# Fitting a nanobody to the loops and strands of a peptidase S1

How do you bind a surface that mixes greasy side chains with carboxylates and exposed backbone? Covering the nonpolar parts is useful, but any polar group that loses its water along the way needs a new partner. That is the problem at this site on a gammaproteobacterial peptidase S1, and the binder is a 112-residue nanobody (VHH).

Target sequence: MSLETRTFTLAALVSSGLLLGTGGAALAAKGGDASQQPNWMGTPLYETVELTSGFDDDPYTVDLDAGGDGSVDESLAPGCAGNINLEKPDVDLNYESGDYPLFITVNSSADTTLVVYGPEGRWYCNDDFGSSDPMVVFHNPQSGNYNIWVGVYEGSSNPDATLTFTEINPM

Starting nanobody: EVQLVESGGGLVQAGGSLRLSCVASGITISEKYMAWYRQPPGNERDWVATIFGDNIEYADSVKGRFTVSRDNAKNTLYLQMNSLEPEDTATYYCWDNDNRIWGQGTLVTVSS

This is the structural model for those sequences.
């Protein structure tokens, strides 16, 4: 597997949150200190989900209210947009990867957006500027901590949404 | 019952081309989420490309050199590999996401 090697040094990795101020053992690559980045270290608003690749309860869903008082744009990563809670994720996923891709998607009657911070310290975003719900696909997911925000593209509402984790293409 | 059978691998010099085939049986592959992965010797399996309907995505390492296509009449997924590099040496696998089925793989060796 070829990951772009950044200047981050992987120290001997142990549990989340205590590894040099970042998440668990596989998460030592997480870092960055952009003053306007969503706070991935915040306690998730709704749930910390634990999944191992091949999980029987596929798809796994979390019902939540989308949105928040802060905003993101493409300065964070390509496809980023919308209003989210900048102080904490909506959901954390602790994922043990295997041979399957990981799909993260949102279903809502409202125009939602999706922001994910991966265990390797990269931001992934998608919105539904088109006719489809947002989705982020990890074709070769890493094991570790994923931080997920479900935003709204515009407006100040907090509409109902369903966040889905699946290893089978939901489309 | 569902089977994916890859073929077309072999030994090729750097800069050369190969076309891999993945013949499906027990399913119809049209419009399905299908993918190519590869496993370099001694390494983990890496994603190469995905096709779903008319949408095609490529890993950055192969973009511009590899092309995925699908022949619905032959129920076959193809991977055209051009400008091959020694780093492309791997066993290439076809993947059917809906049924979670891998093919047996076909070995591609690119010599410098």
């Amino acid at each position: 597997m070829s990951l772009e090697t950044r200047t981050f040094t992987l120290a001997a990795l142990v549990s989340s949150g205590l590894l040099l101020g970042t998440g668990g053992a596989a998460l030592a690559a997480k870092g960055g200190d952009a003053s306007q980045q969503p706070n991935w270290m915040g306690t998730p608003l709704y749930e910390t989900v634990e999944l191992t690749s091949g999980f029987d309860d596929d798809p796994y869903t979390v019902d939540l209210d989308a949105g928040g008082d802060g905003s993101v744009d493409e300065s964070l990563a390509p496809g980023c947009a919308g209003n989210i809670n900048l102080e904490k994720p909506d959901v954390d996923l602790n994922y043990e990867s295997g041979d399957y891709p990981l799909f993260i998607t949102v279903n809502s009657s409202a125009d939602t957006t999706l922001v994910v911070y991966g265990p390797e310290g990269r931001w992934y975003c998608n919105d539904d500027f088109g006719s489809s719900d947002p989705m982020v696909v990890f074709h070769n997911p890493q094991s570790g901590n994923y931080n997920i925000w479900v935003g709204v593209y515009e407006g100040s509402s907090n509409p109902d949404a369903t966040l889905t984790f699946t290893e089978i293409n939901p489309m | 019952e569902v089977q994916l059978v890859e073929s077309g691998g072999g030994l090729v010099q750097a800069g050369g081309s190969l076309r891999l085939s993945c013949v499906a049986s027990g399913i119809t592959i049209s419009e399905k989420y299908m993918a190519w992965y590869r496993q370099p010797p001694g390494n983990e399996r890496d994603w190469v490309a995905t096709i779903f309907g008319d949408n095609i995505e490529y890993a950055d390492s192969v973009k511009g050199r590899f092309t995925v296509s699908r022949d619905n009449a032959k129920n076959t997924l193809y991977l055209q590999m051009n400008s091959l590099e020694p780093e492309d040496t791997a066993t290439y696998y076809c993947w059917d996401n809906d049924n979670r089925i891998w093919g047996q793989g076909t070995l591609v060796t690119v010599s410098s």

Numbering runs sequentially along each chain, with no antibody scheme. All structures and outcomes here are computed, from evaluation of predicted interfaces, and none is measured.

The site is mostly loops, with target Phe103 and Val137 on strands. In the starting model, binder Tyr33, Tyr37, Trp47, Thr50 and Glu57 gather around target His139, while Phe52 lies against the target's C-terminal tail. CDR3 reaches that tail as well as target Tyr100, Pro101 and Phe103. Each candidate makes its replacements in the working design, the best so far, and is compared with it.

## 1. p.Arg100Tyr

The calculation strongly disfavors p.Arg100Tyr. Binder Arg100, in CDR3, forms a salt bridge with target Asp58 and rests against target Tyr100 and Ile168. Tyrosine offers surface for packing but no positive charge, which may be why the model cannot place this candidate reliably.

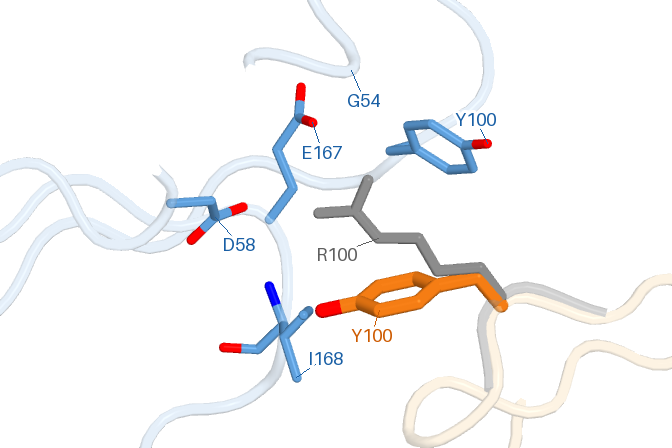
The p.Arg100Tyr variant laid onto the earlier pose near target Asp58, Tyr100 and Ile168, with the old side chain gray, the new one orange and target residues blue. Dashes in these pictures mark polar contacts in a single prediction; the description keeps to bonds found in a majority of the models.

## 2. p.Asn97Asp

With p.Asn97Asp, the prediction comes out far behind. Binder Asn97, also in CDR3, sits against target Phe103 and hydrogen-bonds to the backbone of Glu167 and Asn169. Aspartate keeps the shape but trades the amide's hydrogen-bond donor for a negative charge, probably a poor match for backbone carbonyls. No dependable pose emerges.

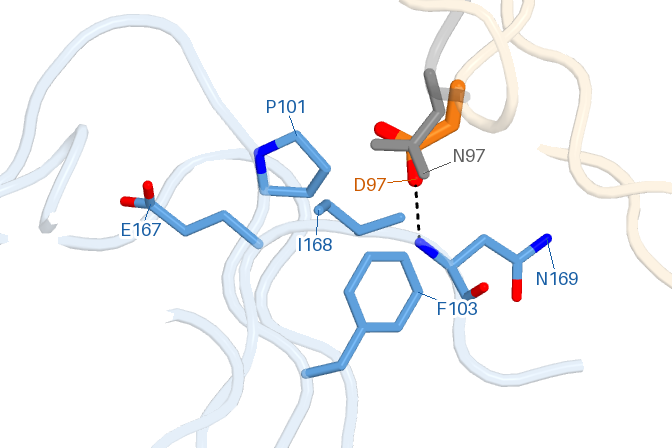
Position 97 in p.Asn97Asp, with target Phe103, Glu167 and Asn169.

## 3. p.Asn97Ser

The replacement p.Asn97Ser ranks worse, again with an uncertain binding mode. Serine is neutral and can donate a hydrogen bond, but it may be too short to reach the target backbone while covering Phe103. Asn97 stays.

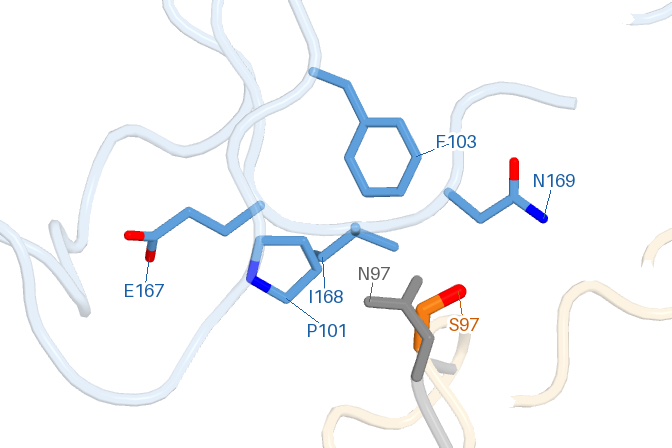
The p.Asn97Ser replacement beside target Phe103, Glu167 and Asn169.

## 4. p.Asp98Thr

Predicted affinity is essentially unchanged by p.Asp98Thr. Neither residue makes a consistent target contact from this CDR3 position, so removing the charge seems to matter little. The working design keeps Asp98.

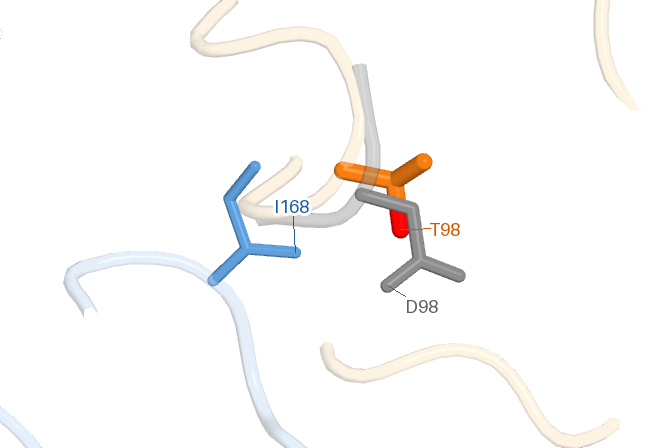
A view of p.Asp98Thr with target Ile168.

## 5. p.Glu57His/p.Arg100Ile

Together, p.Glu57His/p.Arg100Ile are strongly disfavored. The pair removes both the CDR2 glutamate that hydrogen-bonds to target His139 and the arginine that pairs with target Asp58. No convincing pose remains, and the blame cannot be divided between them.

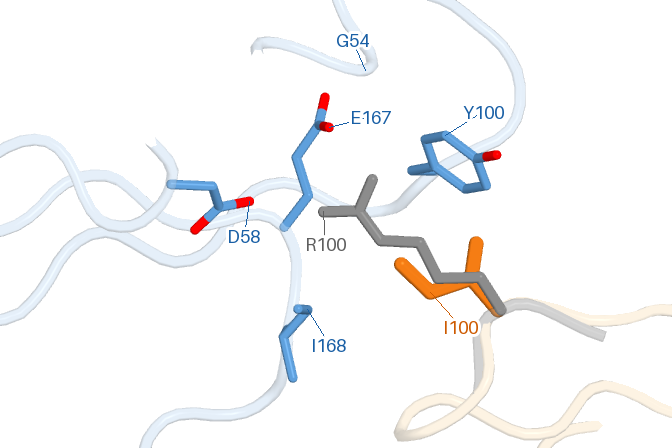
The p.Arg100Ile replacement, laid onto the earlier pose near target Asp58, Tyr100 and Ile168.

## 6. p.Arg100Phe

The p.Arg100Phe candidate ranks much worse. Like tyrosine, phenylalanine might suit target Tyr100 and Ile168, yet it cannot pair with Asp58, and its docking is similarly unresolved. A ring appears to be no substitute for arginine, so the starting sequence is still the working design.

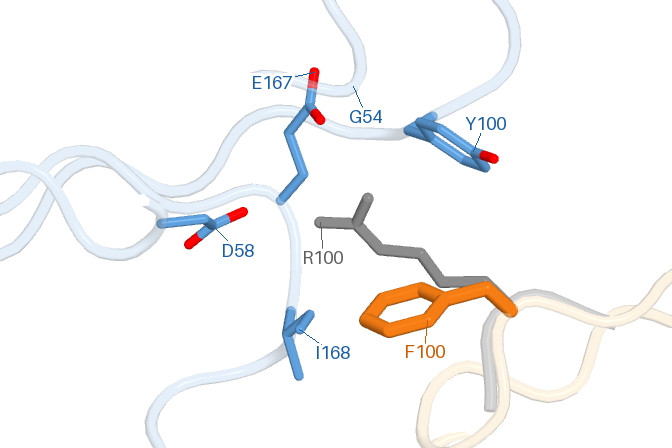
The p.Arg100Phe variant superimposed on the earlier pose, with target Asp58, Tyr100 and Ile168.

## 7. p.Gly53Arg

The replacement p.Gly53Arg is expected to enhance affinity. Gly53 in CDR2 has no lasting contact, whereas arginine hydrogen-bonds to the backbone of Met171, the last residue of the target chain. A long, positively charged donor plausibly suits the oxygens at that chain end. Arg53 joins the working design.

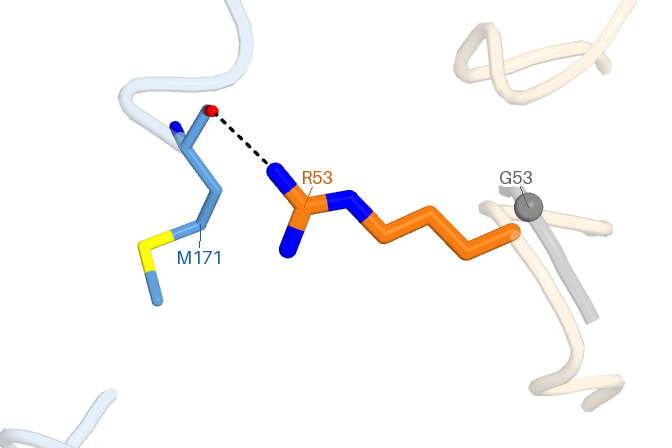
The p.Gly53Arg replacement next to target Met171.

## 8. p.Tyr33Trp/p.Asp98Glu

The pair p.Tyr33Trp/p.Asp98Glu comes out ahead in the prediction. In CDR1, Tyr33 packs against target Phe103 and Asn169, and the broader indole adds Phe129, Val137 and His139. Binder Thr50 also picks up packing against Phe129 and His139, plus a hydrogen bond to the latter. Glu98 only grazes target Ile168, as the aspartate does in the working design.

Wider nonpolar coverage is a tempting explanation, but neither replacement is tested alone. Both are carried forward.

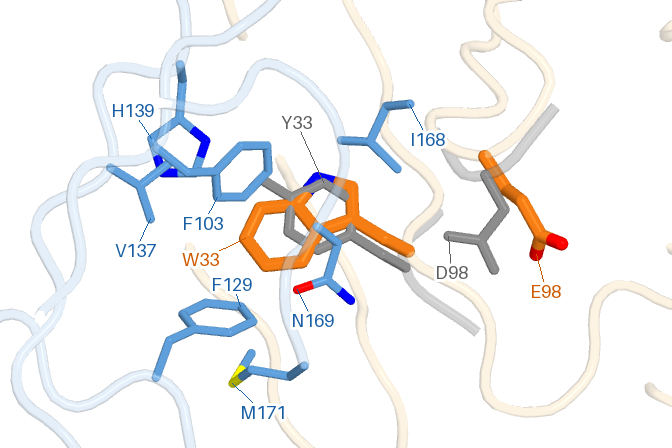
The p.Tyr33Trp/p.Asp98Glu pair with target Phe103, Phe129, Val137, His139, Ile168 and Asn169.

## 9. p.Phe52Leu

A large destabilization of the complex is predicted for p.Phe52Leu. Binder Phe52, in CDR2, lies against target Phe129, Asn169 and Met171. Leucine retains only Phe129, and neighboring Arg53 loses its hydrogen bond to Met171. The flat ring seems to hold the target's tail where the arginine can reach it, so Phe52 stays.

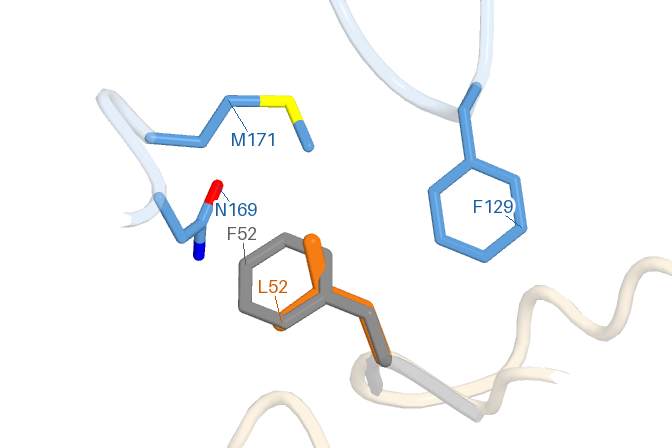
Position 52 in p.Phe52Leu, with target Phe129, Asn169 and Met171.

## 10. p.Ala59Pro

The calculation is indifferent to p.Ala59Pro. Neither side chain engages the target consistently from this end of CDR2. Binder Thr50 and Phe52 both lose their packing against target Phe129, which suggests those contacts are dispensable. The proline is not adopted.

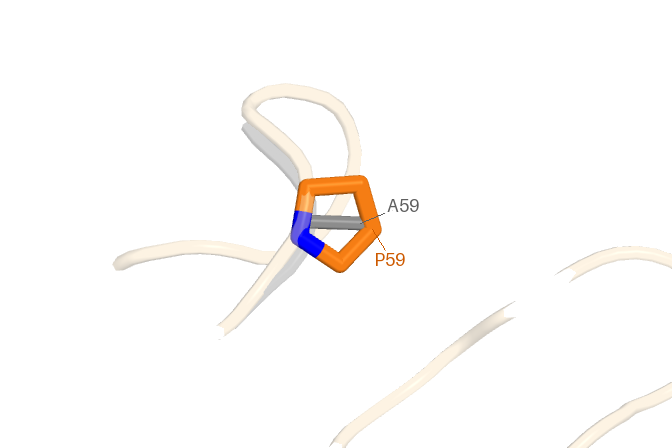
A close-up of p.Ala59Pro, with no target residue near enough to be drawn.

## 11. p.Glu98Tyr

Introducing p.Glu98Tyr is expected to reduce affinity sharply. Both side chains merely brush target Ile168, so the contacts do not explain the result. An effect of the bulky ring on the CDR3 loop is possible, but that is a guess. Glu98 remains.

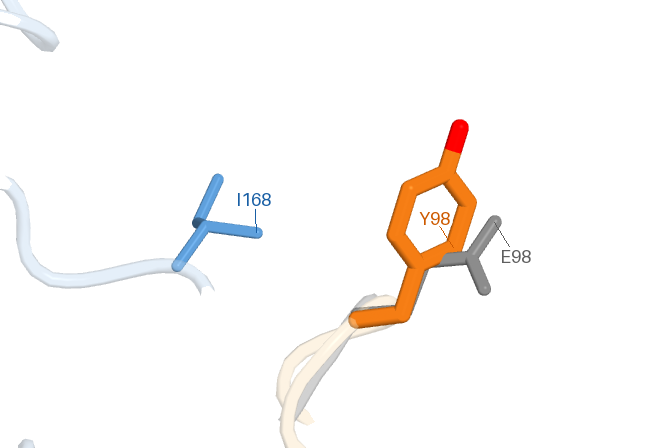
The p.Glu98Tyr replacement near target Ile168.

## 12. p.Trp95Tyr

The calculation favors p.Trp95Tyr. At the base of CDR3, the smaller ring packs against target Tyr100 and Pro101 just as tryptophan does, and the differences appear elsewhere. Binder Trp33 gains target Pro101 and gives up Val137, the backbone of binder Trp47 hydrogen-bonds to target Asn140, and binder Thr50 lets go of His139.

A slimmer aromatic may let the nanobody seat itself more comfortably. Tyr95 becomes part of the working design.

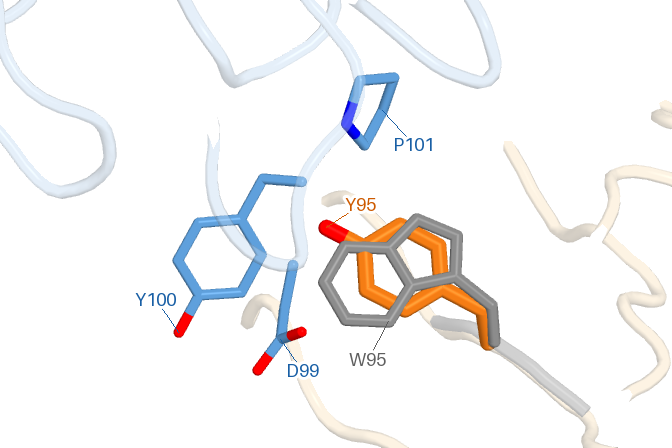
The p.Trp95Tyr replacement with target Asp99, Tyr100 and Pro101.

## 13. p.Asn97Tyr/p.Glu98Tyr

The combination p.Asn97Tyr/p.Glu98Tyr falls far behind in the prediction. Tyr97 covers target Pro101 and Phe103 but forfeits the backbone hydrogen bonds to Glu167 and Asn169, while Tyr98 packs against Asn169. Binder Trp33 leaves target Pro101 and His139 and picks up Met135.

The new packing apparently fails to compensate. Since Tyr98 is strongly disfavored alone in candidate 11, the loss cannot be pinned on position 97.

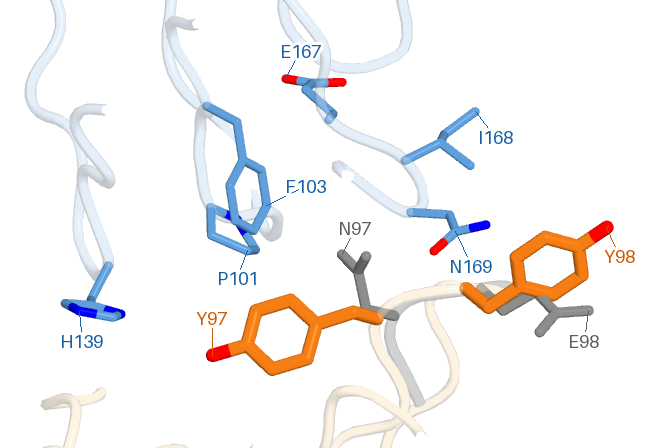
The p.Asn97Tyr/p.Glu98Tyr pair beside target Pro101, Phe103, Glu167 and Asn169.

## 14. p.Trp33Thr

With p.Trp33Thr, the design ranks about level. Trp33 spans target Pro101, Phe103, His139 and Asn169. Threonine touches only Asn169 but adds a hydrogen bond to it, and binder Trp47 loses its backbone bond to target Asn140.

A well-placed polar contact may offset the lost surface, which cautions against crediting candidate 8 to ring size alone. Trp33 is retained.

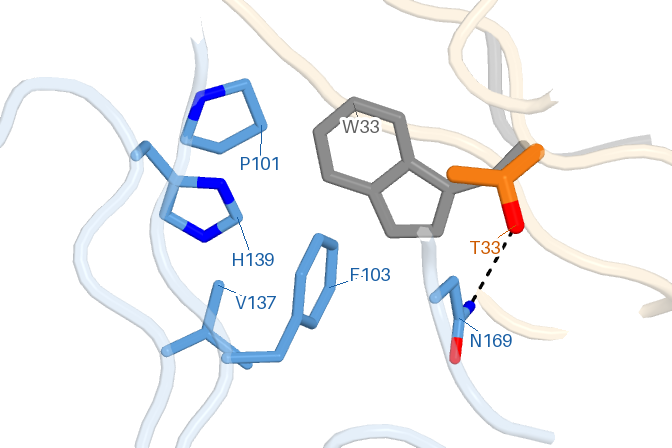
Position 33 in p.Trp33Thr, with target Pro101, Phe103, His139 and Asn169.

## 15. p.Arg100Val

The replacement p.Arg100Val is predicted to destabilize the complex. In the current working design, binder Arg100 makes its salt bridge with target Glu167 instead of Asp58. Valine preserves the packing against target Tyr100 and Ile168 but loses that ion pair, and binder Trp33, Trp47 and Thr50 revert to their contacts from before candidate 12. The missing charge again looks like the cause, and Arg100 stays.

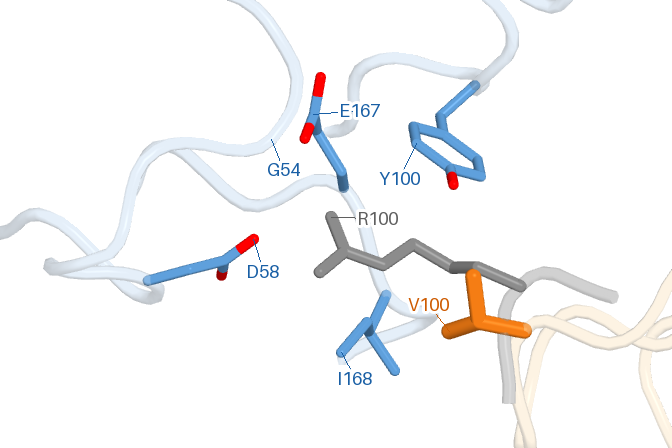
The p.Arg100Val replacement among target Asp58, Tyr100, Glu167 and Ile168.

## 16. p.Glu57Arg

The p.Glu57Arg candidate ranks far worse. Binder Glu57 sits close to the like-charged target Asp127, so a charge reversal looks attractive on paper. However, the glutamate also hydrogen-bonds to target His139, and with arginine the model finds no trustworthy arrangement. That bond may be worth more than relieving the repulsion, or arginine may simply not fit. Glu57 is kept.

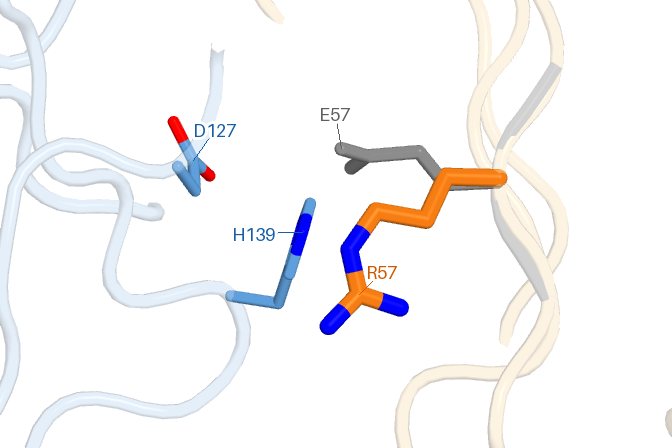
The p.Glu57Arg variant laid onto the earlier pose, with target Asp127 and His139.

## 17. p.Glu98Gln/p.Arg100Met

The calculation disfavors p.Glu98Gln/p.Arg100Met. Gln98, like glutamate, scarcely reaches target Ile168. Methionine mimics arginine's aliphatic stem and keeps the packing against target Tyr100 and Ile168, but cannot pair with Glu167. This fits the valine result, although the glutamine may contribute too. Neither is adopted.

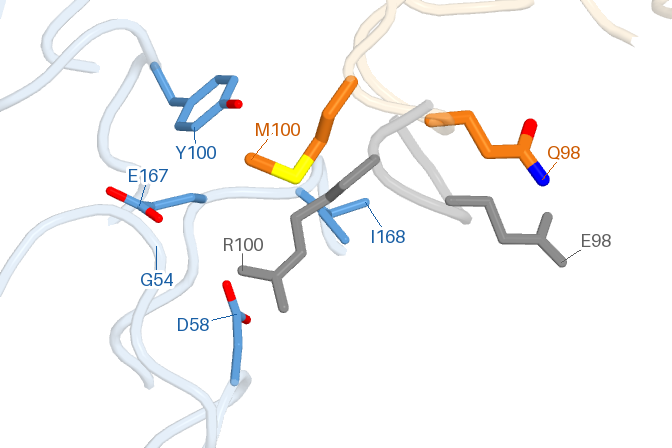
The p.Glu98Gln/p.Arg100Met pair with target Tyr100, Glu167 and Ile168.

## 18. p.Asn97Phe/p.Glu98Tyr

A steep drop in affinity is expected from p.Asn97Phe/p.Glu98Tyr. Phe97 lies against target Pro101 and Phe103 without asparagine's backbone hydrogen bonds, and Tyr98 reaches target Asn169 and Pro170. Binder Trp33 shifts as in candidate 13, and Trp47 trades its bond to target Asn140 for one to His139. Extra aromatic contact again seems a poor exchange, with the same doubt over which replacement is responsible.

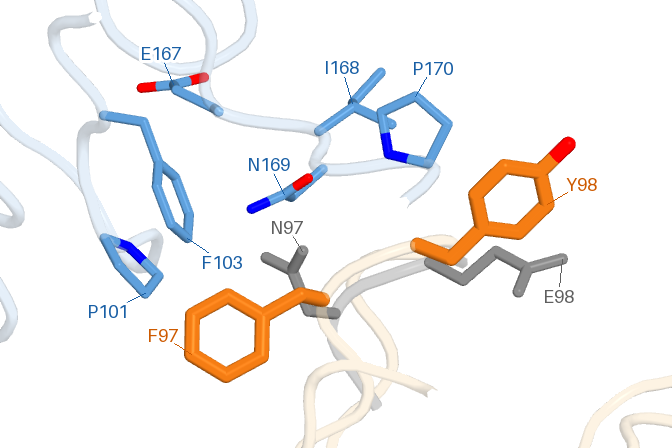
The p.Asn97Phe/p.Glu98Tyr pair near target Pro101, Phe103, Asn169 and Pro170.

## What this target asks of a binder

The best design overall is candidate 12, which carries p.Tyr33Trp/p.Gly53Arg/p.Trp95Tyr/p.Asp98Glu. It ranks far better than the start, and its interface is predicted with confidence.

Final nanobody: EVQLVESGGGLVQAGGSLRLSCVASGITISEKWMAWYRQPPGNERDWVATIFRDNIEYADSVKGRFTVSRDNAKNTLYLQMNSLEPEDTATYYCYDNENRIWGQGTLVTVSS

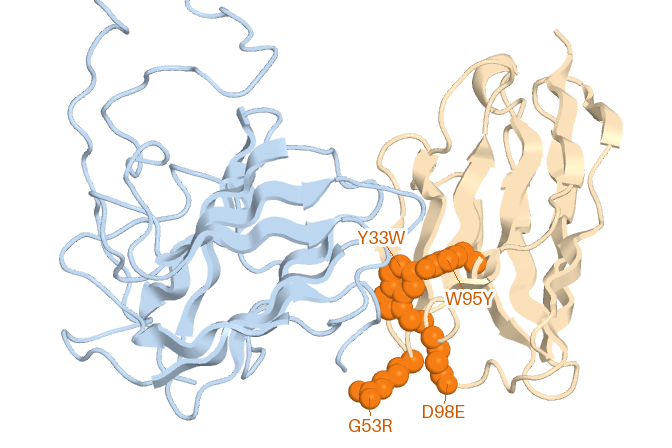
The whole final complex, with the target pale blue, the binder pale orange and side chains that differ from the start as orange spheres.

The predictions favor a binder that grips the target's C-terminal stretch with both polar and packing contacts. That means asparagine at 97 for the backbone of target Glu167 and Asn169, and arginine at 100 to pack against target Tyr100 and Ile168 while pairing with a nearby carboxylate. At target Met171, they favor a phenylalanine ring at 52 beside a hydrogen-bonding arginine at 53.

Around target His139, the preferred design keeps Glu57 despite the nearby target Asp127. Binder framework residues Tyr37, Arg45 and Trp47 support the His139–Asn140 loop and Trp102 rests on target Asp99, though none of these is varied. Tyrosine is favored over tryptophan at 95, against target Tyr100 and Pro101. Position 33 accepts either a broad tryptophan or a small, hydrogen-bonding threonine.

On these predictions, avoid uncharged side chains at 100, aspartate or serine at 97, leucine at 52 and arginine at 57. Avoid tyrosine at 98 as well, alone or with a ring at 97. Added nonpolar contact is not expected to help when it costs this site its polar partners.